# Shaping a minibinder against mycothiol acetyltransferase

The target is mycothiol acetyltransferase, or possibly one domain of it. The binding site spans two helices, the loops leading into them and a neighbouring strand.

Target sequence: MQIKRITLSEYQLVTGLFDKYRVFYKQPSDIPLAEKFIRERLENKESVIFVAFDNDGSPAGFTQLYPLISSVRAIKNWLLNDLYVDAAYRKQGVGEALIKTAMDFAAGENAVYLKLETAVDNYAAQSLYEAIGFKKQEPETGYLTYKIEVNKQ

Starting binder, 93 residues: SSSGKPIPEDTQQEMLEEFLDYHPMLTEDDQEQIREALREFMRENPNASANEILGFLFDELIAILKARGEHNLGHLVDSVIDLTAYFNYLASQ

Modelled complex:
């Protein structure tokens, strides 16, 4: 198994995995949408994508990282936003290797931390990430979040 | 609410066996320890959800591995992903 950071020209290597990831989270399959989304993220340098390949060169899993920029601290950290392992490749350490790669990447970029989020009722993931060394953060209490619709009428 | 219909005992047993099968590093003594711990947990928590049962089982597994001096637990990522999906599938049956 090898893990590679893919380039813009390689967007097709992750398209199928990303579509399956969206279906896993109860979205309808839509390959053209998956292609467009991934290509735009890479073209605009808005994400970093690592893909795990089996020994035959088939994609087995992926992770996608987004930058988290703090103006006040003048730093760039990273969010591990997507992690997906194809069902055919489970029990082979693919998920572990992708997380390690993400951590090594963030460290190599001089980030202070790598962030992830998991569901409040996903107790197994919480236990694992805490045991690995992730520290649960307290909810933000000093600020309110406001949204305004900016879409066309 | 997270409290729903209790998970039937045969479903609980199927969840437990799949969890143990996924973790072959567990000895027979470890497995018996986990079986007893789950029985007590369910006695105290008869309405525990699939996620609560799985979280409890992983807490037990992590404690066993840490007691052996294993501190690199990243290899459990795949089992967390797979068993979360499977436990919730079983609970929906």
């Amino acid at each position: 198994m090898q893990i590679k950071r893919i380039t813009l020209s390689e967007y097709q290597l992750v398209t199928g995995l990303f579509d399956k990831y969206r279906v896993f989270y109860k979205q309808p399959s839509d390959i053209p949408l998956a292609e467009k989304f991934i290509r735009e993220r890479l073209e605009n340098k808005e994400s970093v994508i690592f893909v795990a390949f089996d020994n035959d060169g088939s994609p087995a899993g992926f992770t996608q990282l987004y930058p988290l920029i703090s103006s006040v601290r003048a730093i760039k950290n990273w969010l591990l936003n997507d992690l997906y392992v194809d069902a055919a490749y489970r029990k082979q350490g693919v998920g572990e290797a992708l997380i390690k790669t993400a951590m090594d990447f963030a460290a190599g970029e001089n980030a202070v931390y790598l962030k992830l989020e998991t569901a409040v009722d996903n107790y197994a993931a919480q236990s694992l990430y805490e045991a690995i060394g992730f520290k649960k953060q307290e909810p933000e209490t000093g600020y309110l979040t406001y949204k305004i619709e900016v879409n066309k009428q | 609410s997270s409290s729903g219909k209790p998970i039937p005992e045969d479903t609980q047993q199927e969840m437990l066996e799949e969890f143990l099968d996924y973790h072959p590093m567990l000895t027979e003594d470890d497995q018996e320890q986990i079986r007893e711990a789950l029985r007590e947990f369910m006695r105290e928590n008869p309405n525990a959800s699939a996620n609560e049962i799985l979280g409890f089982l992983f807490d037990e597994l992590i404690a066993i591995l840490k007691a052996r001096g294993e501190h690199n637990l990243g290899h459990l990522v795949d089992s967390v992903i797979d068993l979360t999906a499977y436990f919730n599938y079983l609970a929906s049956q």

The binder meets this site mainly through helices 3 and 4. Every structure and outcome here comes from computer prediction, with nothing measured in the laboratory. Each round mutates the best design so far and is compared with it. Mutated positions always belong to the binder.

## Helix 4 and its approach loop

Round 1. Loop residue L73 grazes the target's L128, A131 and I132, while D82 on helix 4 forms a salt bridge with target R90. Would you expect L73R/D82H to bind less well than the starting design?

Result: Yes, weaker binding is predicted. The model cannot place this binder reliably, so any explanation is tentative: arginine brings charge to a nonpolar patch, and histidine gives up the acid facing R90.

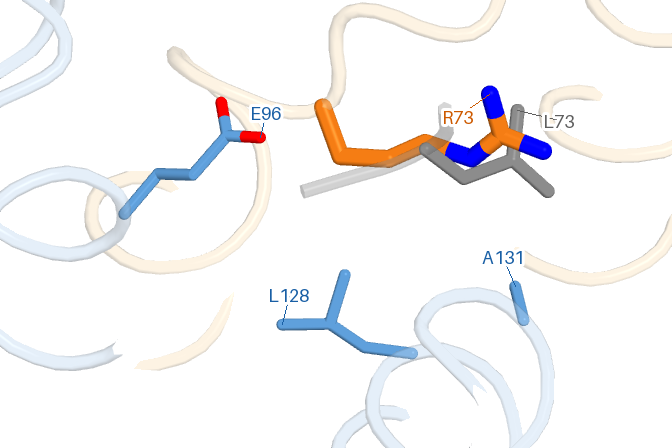
L73R near target E96, L128 and A131, with the old side chain gray, the new one orange and target residues blue. These views use one predicted model apiece and draw its polar contacts as dashes; the description keeps to bonds found in a majority of the models.

Round 2. L73 skims that same patch, and A85 on helix 4 lightly touches target F24. How would you characterise the effect of L73F/A85E?

Result: Predicted binding improves, and both mutations are kept. F73 rests against target A131, while E85 leans on F24 and pairs with R90. Better nonpolar contact and an added salt bridge could each contribute.

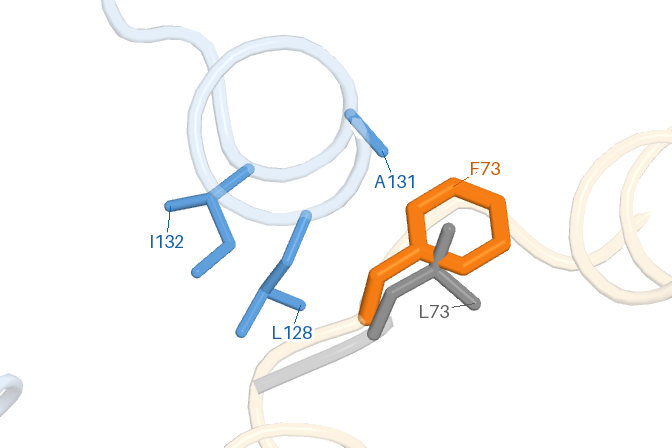
L73F beside target L128, A131 and I132.

Round 3. E52 on helix 3 lies against target Y123, and G74 on helix 4 only brushes target E96 and I132. True or false: E52D/G74F strengthens binding?

Result: True, the predicted gain is large, and both are carried forward. F74 settles against the target's I99, M103, I132, E96 and K100, while D52 keeps little contact with Y123. Covering this largely nonpolar surface probably outweighs the backbone hydrogen bonds lost by binder H75 and D78.

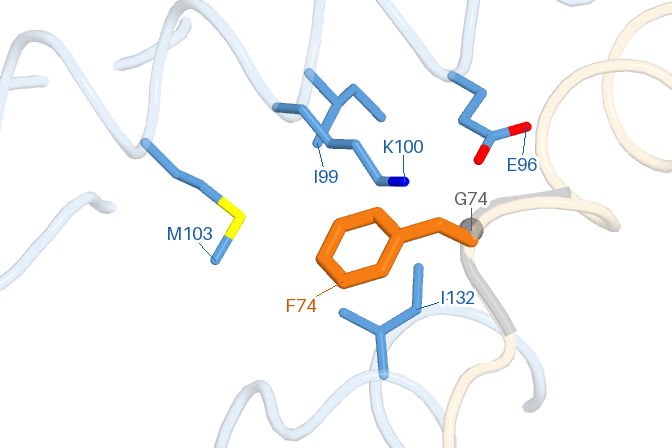
G74F among target E96, I99, K100, M103 and I132.

Round 4. F73 contacts target A131, and I81 on helix 4 grazes target L83, V85 and G95. Is F73D/I81T affinity-enhancing, affinity-reducing or neutral?

Result: Strongly affinity-reducing, by prediction, and no dependable bound arrangement emerges. Both mutations put polar groups against nonpolar surface, a plausible but unconfirmed cause.

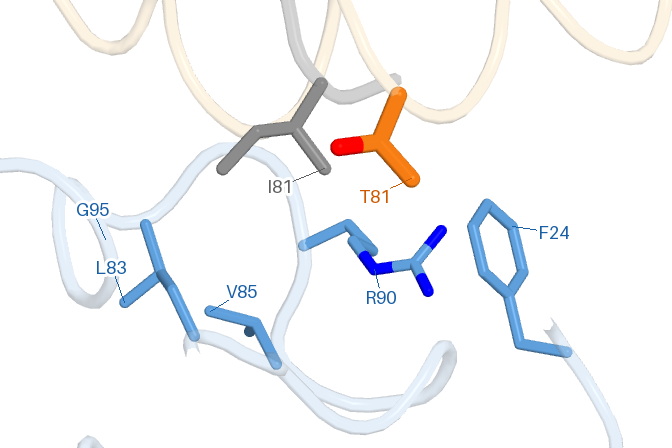
I81T with target F24, L83, V85, R90 and G95.

Round 5. V77 on helix 4 nestles among target G95, E96, I99 and L128, while E85 touches F24 and pairs with R90. Does V77Y/E85Y gain or lose affinity?

Result: It loses much of its predicted affinity. Y77 reaches target L83 and hydrogen-bonds to Y129, but Y85 keeps only the F24 contact. The lost salt bridge, or crowding at position 77, may outweigh the additions.

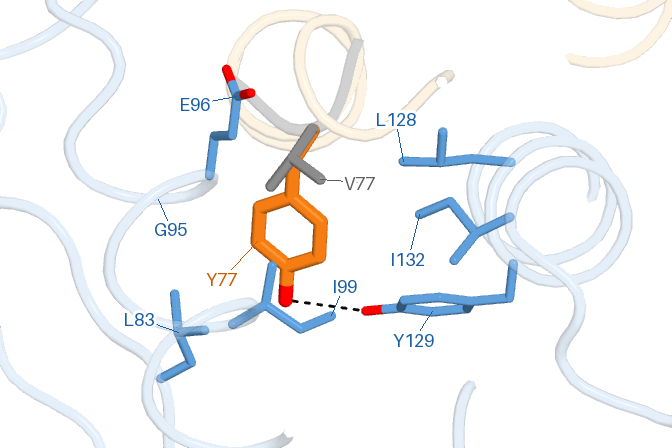
V77Y amid target L83, G95, I99, L128 and Y129.

## Helix 3 and the flanking contacts

Round 6. On helix 3, D59 hydrogen-bonds to target S127, and I62 lies against S127 and A131. Does D59T/I62V hold the target more firmly?

Result: No, far less firmly in the model. T59 loses the hydrogen bond and V62 retains only A131, suggesting that these side chains engage S127 poorly.

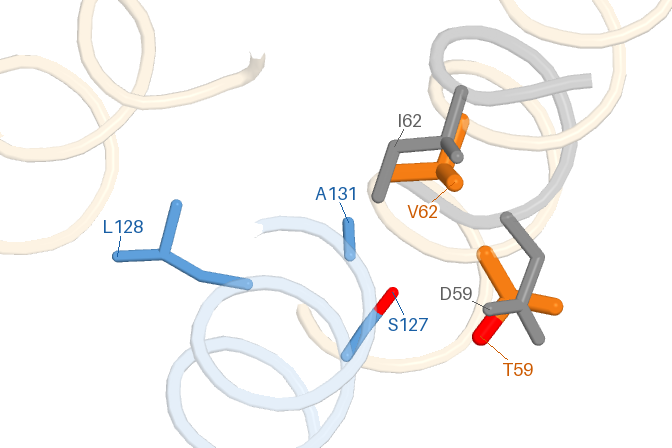
D59T and I62V opposite target S127, L128 and A131.

Round 7. F58 on helix 3 sits against target A124, and L76 on helix 4 skims target L128. Would you expect F58W/L76I to bind less well?

Result: Yes, much weaker binding is expected. The binder's placement is too uncertain for contacts to explain why, though a larger ring or altered branching might disturb how its helices fit together.

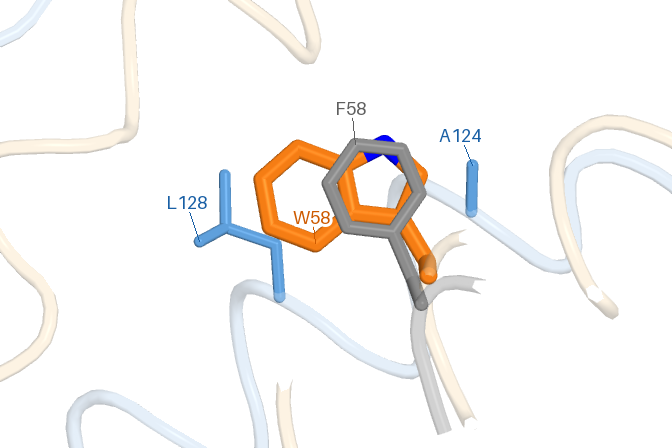
F58W near target A124 and L128.

Round 8. On helix 1, E18 forms a salt bridge with target K91, while Y22 lies against K91 and hydrogen-bonds to its backbone. What is the effect of E18D/Y22F?

Result: Predicted binding is impaired. The shorter D18 makes no lasting contact, and F22 still touches K91 but lacks the bonding hydroxyl. Either polar link may matter.

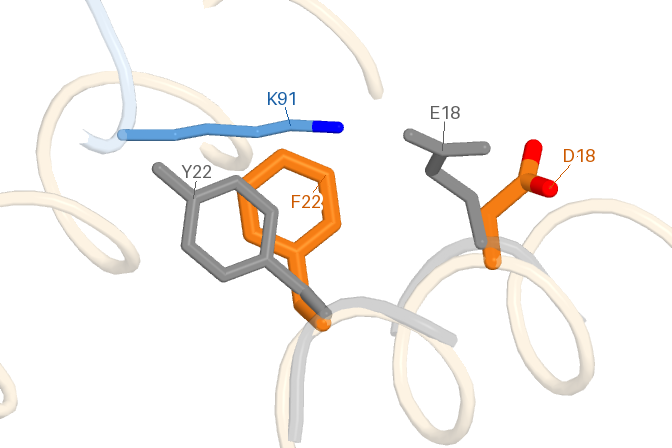
E18D and Y22F beside target K91.

Round 9. Loop residue N72 has no lasting target contact, and T84 on helix 4 brushes target N122 and A124. True or false: N72D/T84R strengthens binding?

Result: False; predicted binding is essentially unchanged, and neither mutation is kept. R84 pairs with target D121 and touches N122, while D72 grazes K100. An exposed salt bridge may barely repay the cost of displacing water.

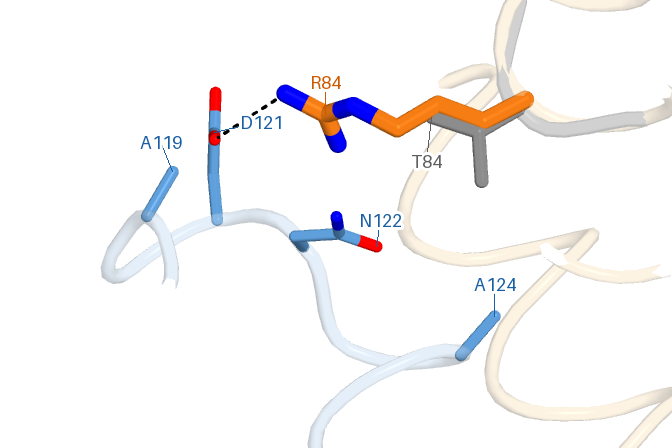
T84R with target A119, D121, N122 and A124.

Round 10. D52 only grazes target Y123, and N72 still has no stable partner. Is D52E/N72D affinity-enhancing, affinity-reducing or neutral?

Result: Affinity-enhancing in the prediction, and both are kept. E52 regains its contact with Y123, while D72 finds no lasting partner. Glutamate's longer reach is the likelier explanation, although the added charge at 72 could contribute.

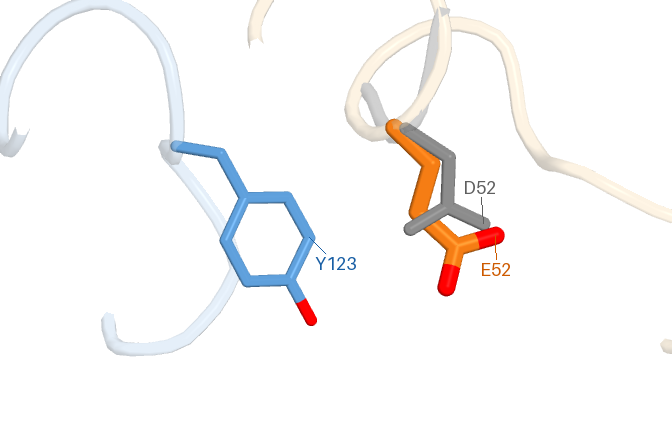
D52E next to target Y123.

## Along the face of helix 4

Round 11. V77 occupies its nonpolar niche. D78 hydrogen-bonds to the backbone of target V94, G95 and E96 at the start of a helix, close to E96's own negative charge. Does V77N/D78Y gain or lose affinity?

Result: It loses heavily in predicted affinity, and the binder shifts. N77 keeps only target L128, Y78 moves to F24 and R90, and binder E85 loses its salt bridge. Two neighbouring anchors appear to be undone together.

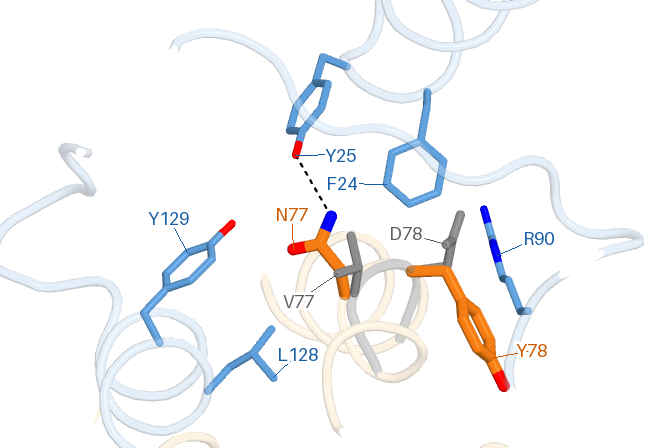
V77N and D78Y near target F24, R90 and L128, with the old binder laid onto the new pose.

Round 12. L54 on helix 3 contacts target A124, and D78 caps the start of the target helix. Does L54M/D78H hold the target more firmly?

Result: No, the modelled hold is far weaker. M54 still meets A124, but H78 touches K91 and makes none of the backbone hydrogen bonds, the likelier source of the loss.

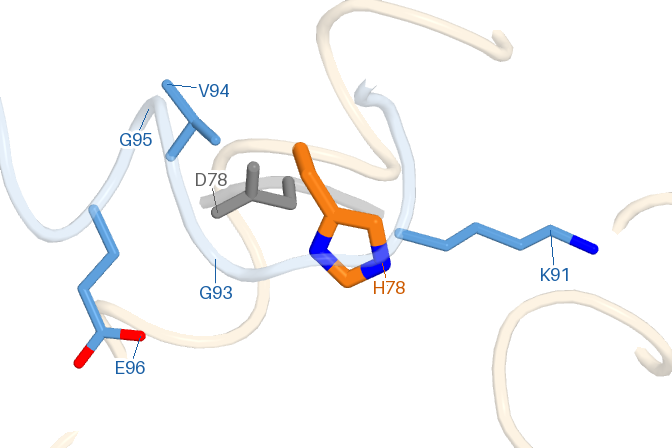
D78H beside target K91 and G93 through E96.

Round 13. E52 rests on target Y123, and D78 bonds to the target backbone from V94 to E96. Would you expect E52I/D78N to bind less well?

Result: Yes, much weaker binding is anticipated. I52 preserves the Y123 contact, but N78 bonds only to G95. Despite its similar shape, a neutral amide probably suits the helix's exposed backbone NH groups less well than a carboxylate.

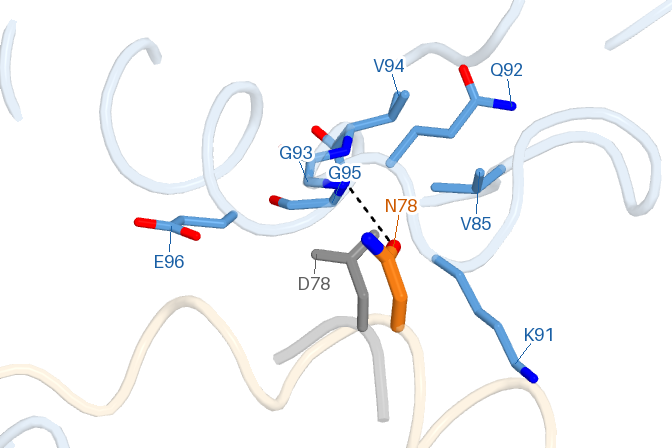
D78N facing target K91 through E96.

Round 14. I81 grazes target L83, V85 and G95, while D82 touches R90 and hydrogen-bonds to the K91 backbone. How would you characterise I81V/D82E?

Result: Predicted binding is greatly impaired. E82 keeps the same contacts, whereas V81 loses touch with the target. I81 may matter more than its light contact suggests, though the contacts hardly explain so large a drop.

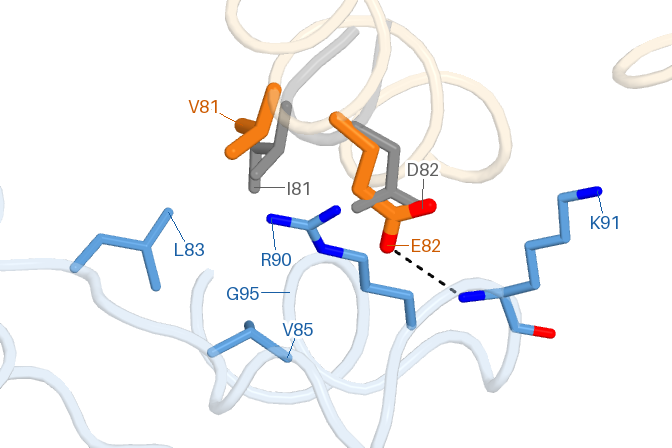
I81V and D82E near target L83, V85, R90, K91 and G95.

Round 15. D59 hydrogen-bonds to target S127, and D78 caps the target helix. True or false: D59L/D78S strengthens binding?

Result: False; computed binding is far weaker. S78 keeps the backbone hydrogen bonds, but L59 cannot bond to S127, and binder F74 slips from target E96 and I99. The missing charge at 78 or the lost S127 bond could be responsible.

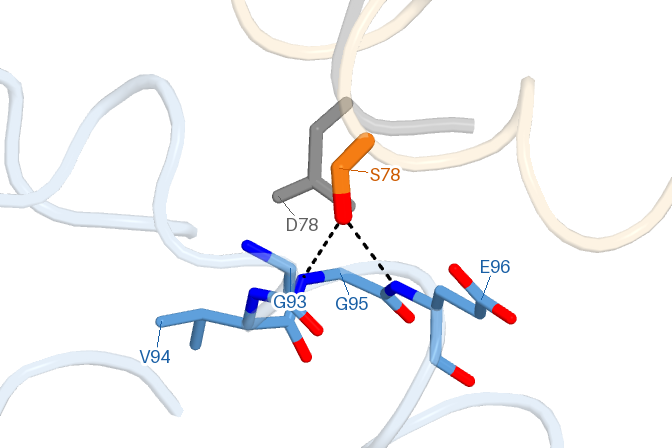
D78S against target G93, V94, G95 and E96.

Round 16. E18 now only brushes target K91, and V80 on helix 4 fits against target A124, A125 and L128. Is E18Y/V80W affinity-enhancing, affinity-reducing or neutral?

Result: It is predicted to be strongly affinity-reducing. Y18 has no lasting contact. W80 adds target Y129, but binder V77 loses E96 and D82 loses its K91 bond, suggesting that the large ring nudges helix 4 out of place.

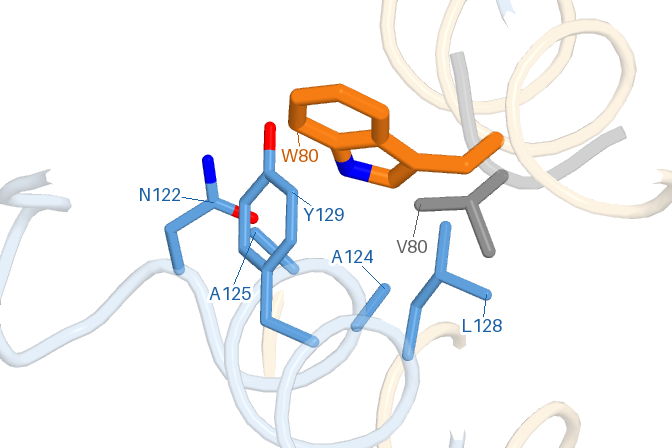
V80W among target A124, A125, L128 and Y129.

Round 17. F73 rests on target A131, and F74 covers the patch around target I99, M103 and I132. Does F73H/F74D gain or lose affinity?

Result: It suffers a large predicted loss. Both new residues form backbone hydrogen bonds with target E96, and H73 retains A131. D74, however, abandons the nonpolar patch and brings a like charge near E96, which probably costs more than those bonds return.

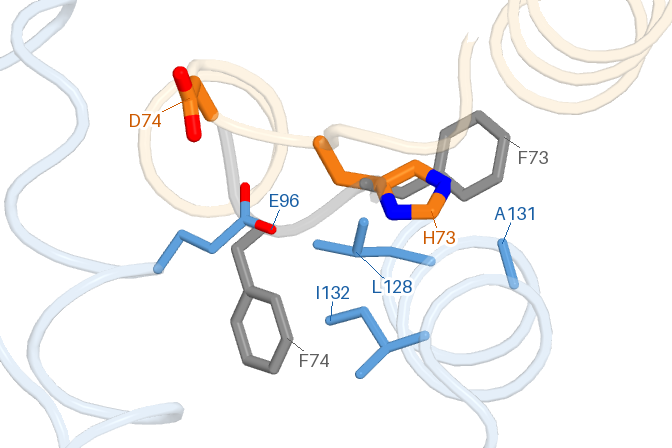
F73H and F74D near target E96, L128, A131 and I132, with the old binder laid onto the new pose.

## What the target asks of a binder

The best design overall comes from round 10 and differs from the start by N72D/L73F/G74F/A85E. It is predicted to bind far better, with a confidently modelled interface.

Final sequence: SSSGKPIPEDTQQEMLEEFLDYHPMLTEDDQEQIREALREFMRENPNASANEILGFLFDELIAILKARGEHDFFHLVDSVIDLTEYFNYLASQ

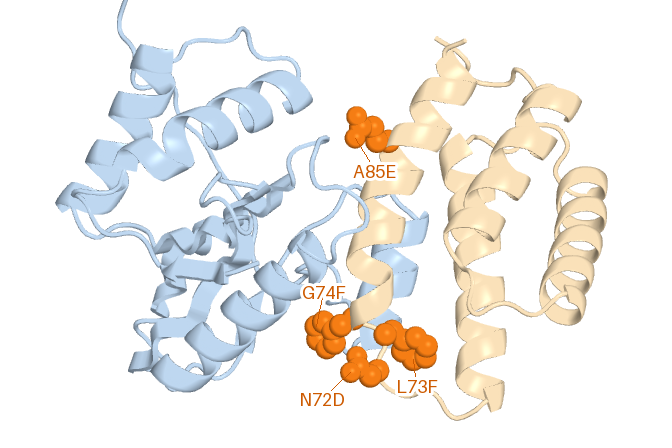
The final complex, with the target pale blue, the binder pale orange and side chains that differ from the start as orange spheres.

Because mutations came in pairs, the role of each position is inferred. The predictions favor a nonpolar centre: phenylalanine at binder position 74 over target I99, M103 and I132, another at 73 against A131, compact valines at 77 and 80 beside L128, and isoleucine at 81. They also favor aspartate at 78 to cap the target helix beginning at V94.

Around that centre, the favored binder residues are acids at 82 and 85 facing target R90, D59 and I62 at target S127, L54 and F58 at target A124, E52 against target Y123, and E18 and Y22 near target K91.

The predictions argue against charge at 73 or 74, bulky rings at 77 or 80, replacing D78, and trimming side chains that only just reach the target. Extra contacts alone do not guarantee better predicted binding, especially when they come at the expense of existing ones.